Editing an antibody Fv against 4a-hydroxytetrahydrobiopterin dehydratase

The target is a bacterial 4a-hydroxytetrahydrobiopterin dehydratase: MWAEDNGKLKKTFEFKDFQEAFGFMTRIAFIAEAHNHHPNWSNVYNKVFIELTTHDAGNTVTEKDRKLAQAIDNI

The starting Fv, numbered sequentially along each chain, is: VH: EVQLVQSGAEVKKPGSSVKVSCKASGGSFRDADVSWVRQAPGQGLEWMGGIIPIFDAANYAQKFQGRVTITADESTSTAYMELSSLRSEDTAVYYCARKPFGDDDDDHSWGQGTLVTVSS VL: NFMLTQPHSVSESPGKTVTISCTRSSGNIGKHNVYWYQQRPGSAPTTVIYRDDKRLSGVPDRFSGSIDSSSNSASLTISGLKTEDEADYYCQSYDGSLAEKVFGGGTKLTVL

Predicted starting complex, target first:
């Protein structure tokens, strides 16, 4: 479940290992480019932390963020 | 070897809050996954939530969402769990647990536990 | 969301082998790491197995973990049982949709 905090949607994902985490991020990269909307994110080993916000809307959560979040959850 | 030392037992009234600390020595929380796990008398282990300090990101079990806050202070190597709106069924032993990332640090450890008793 | 089901109790004689199962009700057990914890009476839990099958330093090699994808389960096997192995054992996995750690209900191991 994505937490909405301080104008951002936030979620941490955990995988089996680095390969699975990196594969997940690679799939997101393709989805984000298709949406023309990109995450602020980080990765340590099998964990991926994702923040979504819309800079053009004053760093708030918009429908762009919610659609990308839903697409990420469906991976 | 990382050792986790928790704050002492507490007796609380219903409706109040408790904040339990968990201090790491001989290592760091920064590169670890820190969980808070409770155990009611005669019951099993229940995950409450955790924090990944390098992300400054906490996650909470749905059951505790809105009542639990987990933080970490990296300068003191201490994690905290605060549970609010206490009820009698919150009486339990509360544990912190450290899981390192990957295989290059196999120092998995548990704190000694903190008994929190909620009674009127 | 899912459940991890363990037998409530198991018992076996010293020197024998016991296996404690941990069955995941939905989703793939092999997709996330499984951990096993030992809790002796009156004590804090300790980690025995991490990331499916890796023993923590100091854990005897008679403890082993495994994954069986066909039954969607994890197992903790303890050979050469000793009386000090008498404890509660918990498995733990991860719910990727909720981002939550999930414990099994625990198994009381009695060494007769």
């Amino acid at each position: 479940m994505w937490a909405e905090d301080n104008g951002k949607l936030k979620k941490t994902f955990e995988f089996k290992d680095f390969q699975e985490a990196f594969g997940f991020m690679t799939r997101i990269a393709f989805i984000a480019e298709a949406h023309n909307h990109h995450p602020n994110w980080s990765n340590v080993y099998n964990k991926v932390f994702i923040e979504l916000t819309t800079h053009d809307a004053g760093n708030t959560v918009t429908e762009k963020d919610r659609k990308l979040a839903q697409a990420i959850d469906n991976i | 070897e990382v050792q986790l030392v928790q704050s002492g037992a507490e007796v609380k009234k219903p409706g109040s809050s408790v904040k339990v600390s968990c201090k790491a020595s001989g290592g760091s929380f920064r590169d670890a996954d820190v969980s808070w796990v409770r155990q009611a008398p005669g019951q099993g282990l229940e995950w409450m939530g955790g924090i990944i300090p390098i992300f400054d990101a906490a996650n909470y079990a749905q059951k505790f969402q809105g009542r639990v806050t987990i933080t970490a202070d990296e300068s003191t190597s201490t994690a905290y769990m605060e549970l609010s709106s206490l009820r009698s069924e919150d009486t339990a032993v509360y544990y912190c647990a450290r899981k390192p990332f990957g295989d290059d640090d196999d120092d998995h450890s548990w704190g000694q536990g903190t008994l929190v008793t909620v009674s009127s | 969301n899912f459940m991890l089901t363990q037998p409530h109790s198991v018992s076996e004689s010293p020197g024998k082998t016991v296996t404690i199962s941990c069955t995941r009700s939905s989703g793939n057990i092999g997709k996330h790491n499984v951990y096993w914890y030992q809790q002796r009476p009156g004590s804090a839990p300790t980690t025995v197995i991490y990331r499916d099958d890796k023993r923590l330093s100091g854990v005897p090699d008679r403890f082993s973990g495994s994954i069986d994808s066909s039954s969607n389960s994890a197992s903790l096997t303890i050979s050469g049982l000793k009386t000090e192995d008498e404890a509660d054992y918990y498995c733990q996995s991860y719910d990727g949709s909720l981002a939550e750690k999930v414990f099994g209900g625990g198994t009381k191991l009695t060494v007769l």

All structures and changes in binding here come from prediction, not measurement.

The first variant has leucine in place of heavy Ile52, which rests against target Lys47, and aspartate in place of light Ser97, which grazes target Met1 and Lys11. Predicted binding is about the same, so the starting design remains the reference, the best design so far. Both new residues keep the old contacts, suggesting that either aliphatic shape suits the lysine's hydrocarbon stem.

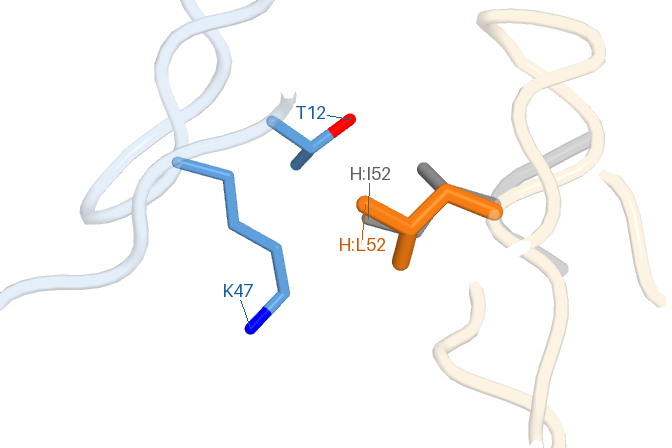
Leucine in place of heavy Ile52, near target Thr12 and Lys47, with the old side chain gray, the new one orange and target residues blue. In every panel, a dashed line is a polar contact in that particular model; a bond that most other predictions lack is treated as absent in the text.

Next come lysine in place of heavy Ile54, tyrosine in place of light His32 and arginine in place of light Tyr94. The old isoleucine lies against target Val44, the histidine skims target Glu14 and Lys16, and the tyrosine leans on that same glutamate. This variant is expected to be a weaker binder. Arginine gains a salt bridge and a hydrogen bond with target Glu14, but lysine hardly reaches the valine, and heavy Phe55 loses some packing. The lost packing may outweigh the new charge pair.

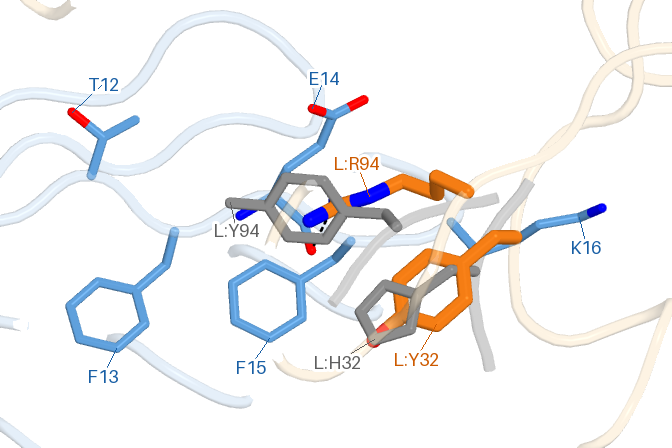
Arginine in place of light Tyr94 and tyrosine in place of light His32, with target Thr12 through Lys16.

Another variant puts proline in place of heavy Ile52, tryptophan in place of light Asn33 and isoleucine in place of light Arg51. In the reference, heavy Ile52 meets target Lys47, the asparagine lies along target Lys16 and hydrogen-bonds to its backbone, and the arginine packs against and hydrogen-bonds to target Tyr45. By the model, binding becomes far less likely. No reliable placement emerges, so contacts cannot explain the drop.

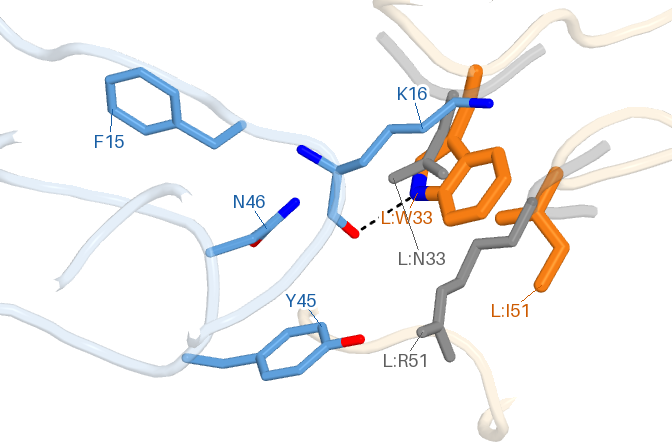
Tryptophan in place of light Asn33 and isoleucine in place of light Arg51, near target Lys16 and Tyr45.

Heavy Phe55 spreads across target Thr12, Ser42, Asn43, Val44, Lys47 and Phe49, all in strands. Tyrosine in its place comes with histidine in place of light Asn33 and isoleucine in place of light Tyr94, the partners of target Lys16 and Glu14. A much weaker binder is expected. The bound arrangement is uncertain, and the added hydroxyl cannot be judged apart from the other edits.

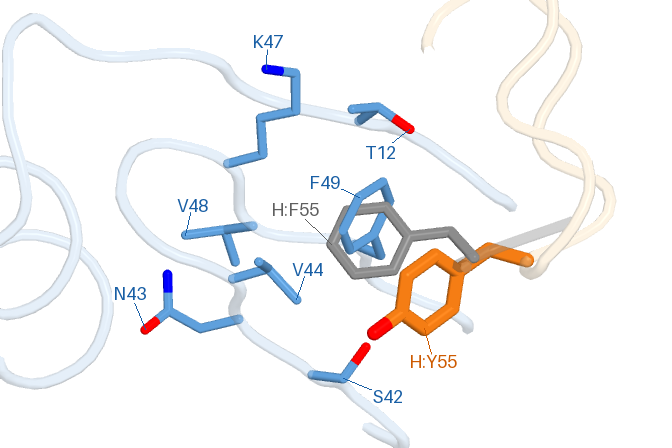
Tyrosine in place of heavy Phe55, among target residues including Val44, Lys47 and Phe49.

Heavy Asp33 forms a salt bridge with target Lys47, though it sits near the like-charged target Glu14. Methionine in its place is paired with tyrosine in place of light Asn33, beside target Lys16. The model rates this variant far less likely to bind and cannot settle where it sits. Methionine cannot form the salt bridge, which may be part of the cost.

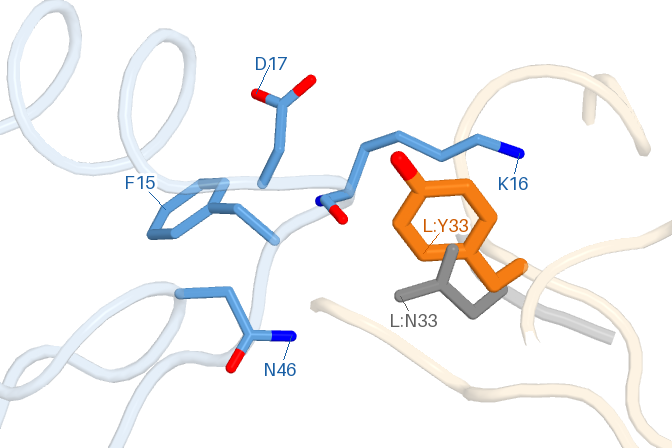
Tyrosine in place of light Asn33, near target Phe15, Lys16 and Asp17, with the variant laid onto the reference's pose.

Serine in place of light Asp52 edits the residue that forms a salt bridge with target Lys16. The result is expected to be a weaker binder. Short and uncharged, serine makes no lasting contact with the target. Because the edit stands alone, it is good evidence that this loop lysine favors an acidic partner.

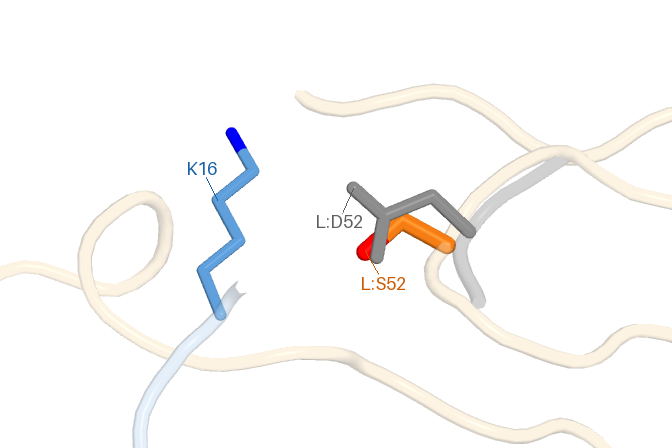
Serine in place of light Asp52, beside target Lys16.

Leucine in place of heavy Ile52 now joins tryptophan in place of light Asn33 and valine in place of light Tyr94. The old residues touch target Lys47, Lys16 and Glu14, respectively. Binding is less likely, by the model. All those contacts survive, even the hydrogen bond to the backbone of target Lys16. Elsewhere, light Arg51 loses its packing against target Tyr45, and light Lys101 approaches the like-charged target Lys47, so the cost may be indirect.

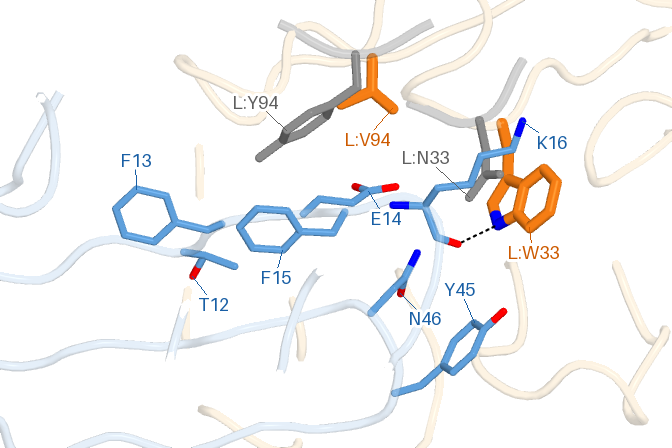
Tryptophan in place of light Asn33 and valine in place of light Tyr94, near target Glu14, Lys16 and Tyr45.

The next variant carries tyrosine in place of light Asn33, isoleucine in place of light Arg51 and glutamate in place of light Ser97. The asparagine and arginine hold target Lys16 and Tyr45, while the serine brushes target Met1 and Lys11. It is expected to be a far weaker binder, and its position on the target is unresolved. Isoleucine cannot supply arginine's side-chain hydrogen bond, a plausible but unisolated cause.

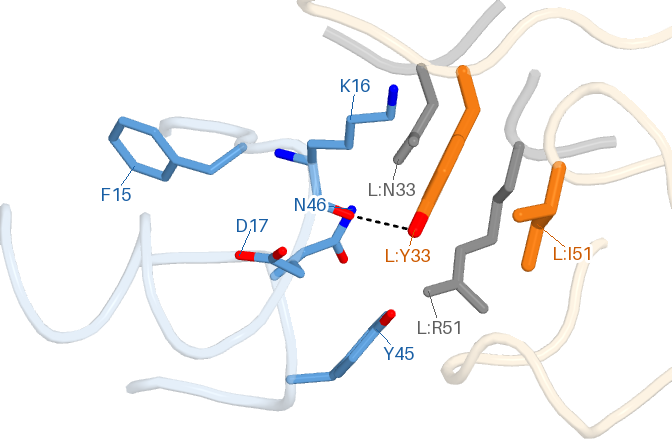
Tyrosine in place of light Asn33 and isoleucine in place of light Arg51, near target Lys16 and Tyr45.

Histidine in place of light Ala99 and arginine in place of light Lys101 alter residues that only just reach target Thr12 and Glu14. The model finds binding about as likely as before, and the reference stays. Histidine settles against target Lys11 and Phe13. Arginine forms a salt bridge with target Glu14 but also nears the positive target Lys47, which loses its packing with heavy Phe55. Gains and losses may cancel.

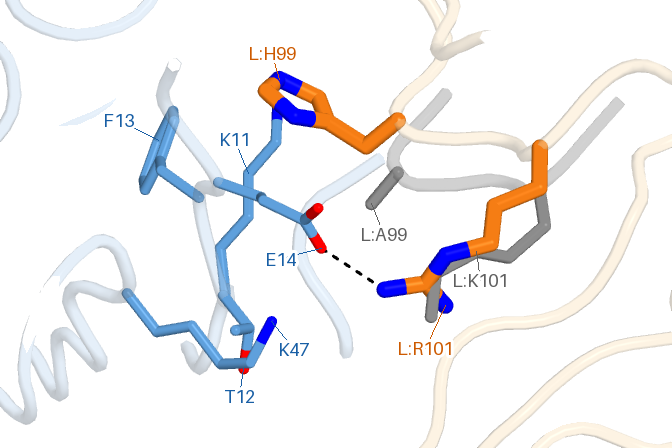
Histidine in place of light Ala99 and arginine in place of light Lys101, with target Lys11, Phe13, Glu14 and Lys47.

Serine in place of light Ala99 is tried alone, again where alanine grazes target Thr12. This variant is expected to be a stronger binder and becomes the reference. Serine hydrogen-bonds to the backbone of that threonine, although heavy Phe55 no longer packs against it. A small hydroxyl probably suits an exposed strand backbone, adding a polar partner with little bulk.

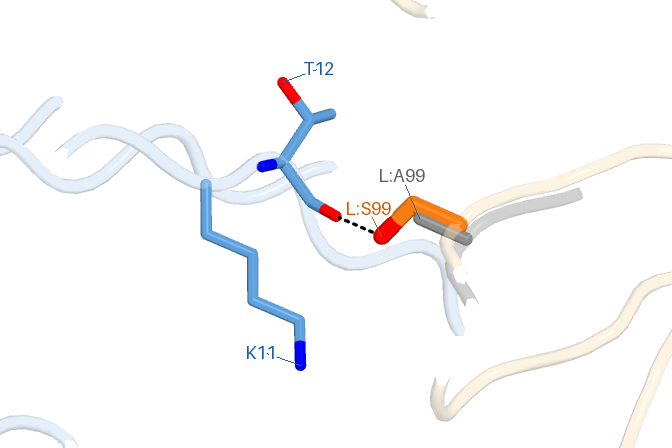
Serine in place of light Ala99, beside target Lys11 and Thr12.

Then come methionine in place of heavy Asp103, which skims target Tyr45, and tryptophan in place of light Ser97, whose backbone now hydrogen-bonds with target Met1 and Lys11. By the model, this variant is much less likely to bind. Methionine packs against the tyrosine, while tryptophan trades the serine's contacts for a backbone bond with target Glu14 and packing against target Phe15. Heavy Asp33, Ile54 and Phe55 each lose a packing contact, suggesting that the edits shift the whole fit.

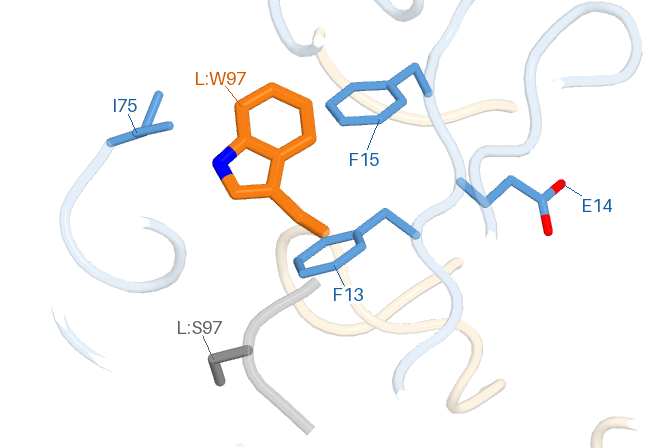
Tryptophan in place of light Ser97, near target Phe13, Glu14 and Phe15, with the reference laid onto the variant's pose.

Threonine in place of heavy Phe55 edits the ring covering target Ser42, Asn43, Val44, Lys47 and Phe49. The expectation is a far weaker binder. Threonine retains only the contact with target Phe49. With no other edit involved, the likely reason is that a small side chain cannot cover this broad strand surface.

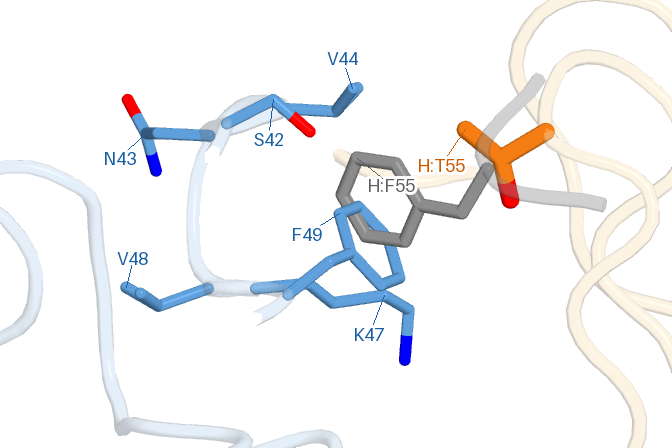
Threonine in place of heavy Phe55, with target Ser42, Val44, Lys47 and Phe49.

Leucine in place of heavy Ile52, against target Lys47, is combined with glutamine in place of light Gly96, which scarcely meets target Lys11. The model makes this variant more likely to bind, and both edits enter the reference. Leucine keeps the old contact, while glutamine lies against target Phe13 and hydrogen-bonds to the backbone of target Glu14. Glutamine's reach is the likelier source of the gain, since earlier variants with this leucine bring none, but neither edit is tested alone.

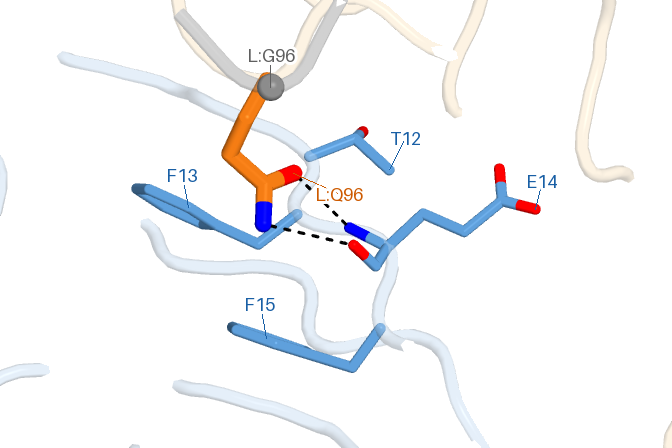
Glutamine in place of light Gly96, along target Thr12 through Phe15.

A further variant has threonine in place of heavy Ala58, leucine in place of heavy Phe101 and arginine in place of light Leu98. The alanine has no stable target contact, the phenylalanine presses on target Val44 and Lys47, and the old leucine brushes target Met1. A stronger binder is expected, and all three edits carry into the reference. The new residues' contacts match the old ones, while heavy Asp103 now packs against target Tyr45. The smaller heavy Leu101 might let its loop settle closer, but the contacts do not clearly explain the gain.

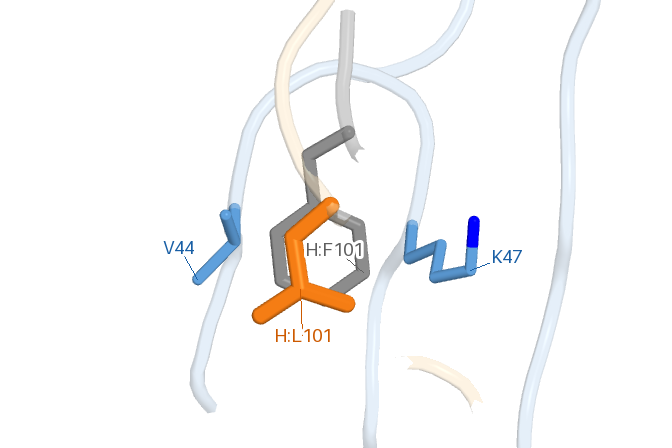
Leucine in place of heavy Phe101, beside target Val44 and Lys47.

Asparagine in place of heavy Asp33 comes with glutamate in place of heavy Asp103 and tryptophan in place of light Arg98. The old residues respectively form a salt bridge with target Lys47, rest on target Tyr45 and graze target Met1. This variant is less likely to bind, by the model. Glutamate keeps the tyrosine contact and tryptophan packs against the methionine, but asparagine only skims target Glu14 and Lys47. Losing the salt bridge probably costs more than relieving the nearby repulsion gains.

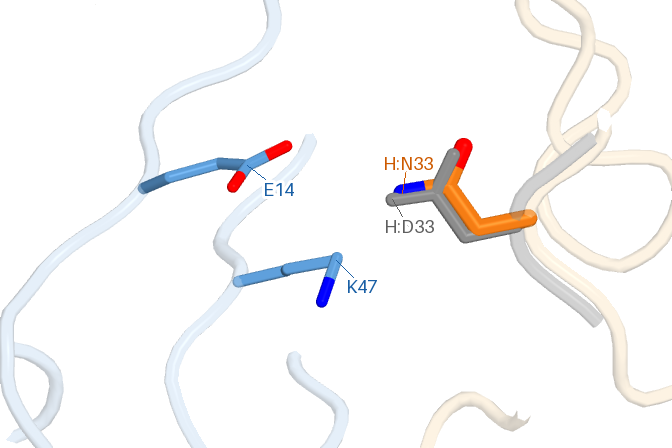
Asparagine in place of heavy Asp33, near target Glu14 and Lys47.

The best design overall carries heavy Leu52, Thr58 and Leu101 with light Gln96, Arg98 and Ser99, and is expected to be a far stronger binder than the start: VH: EVQLVQSGAEVKKPGSSVKVSCKASGGSFRDADVSWVRQAPGQGLEWMGGILPIFDATNYAQKFQGRVTITADESTSTAYMELSSLRSEDTAVYYCARKPLGDDDDDHSWGQGTLVTVSS VL: NFMLTQPHSVSESPGKTVTISCTRSSGNIGKHNVYWYQQRPGSAPTTVIYRDDKRLSGVPDRFSGSIDSSSNSASLTISGLKTEDEADYYCQSYDQSRSEKVFGGGTKLTVL

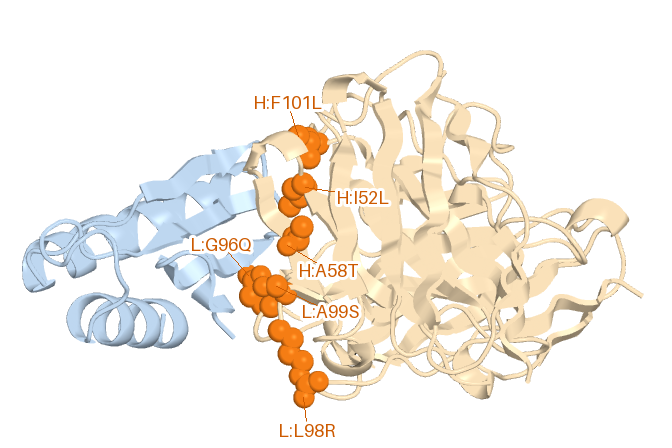
The whole final complex, with the target pale blue, the binder pale orange and side chains that differ from the start as orange spheres.

Against this target, the predictions favor nonpolar cover over target Val44, Phe49 and the stem of Lys47. Heavy Phe55 supplies a broad aromatic ring, and aliphatic side chains serve at heavy positions 52, 54 and 101. They also favor acidic partners for the lysines: light Asp52 for target Lys16 and, on less direct evidence, heavy Asp33 for target Lys47. Along target Thr12 to Glu14, they favor neutral polar side chains that hydrogen-bond to the backbone, as light Tyr94, Gln96 and Ser99 do. Light Asn33 and Arg51 hold the target's loops at Lys16 and Tyr45.

The predictions argue against shrinking heavy Phe55 or removing either salt bridge. Rings at light positions 33 and 97, isoleucine at light 51 and lysine at heavy 54 also look unfavorable, although each appears only alongside other edits. Variants that add a salt bridge to target Glu14 bring no predicted gain, so a new contact seems most useful when it leaves the packing around target Val44 and Lys47 intact.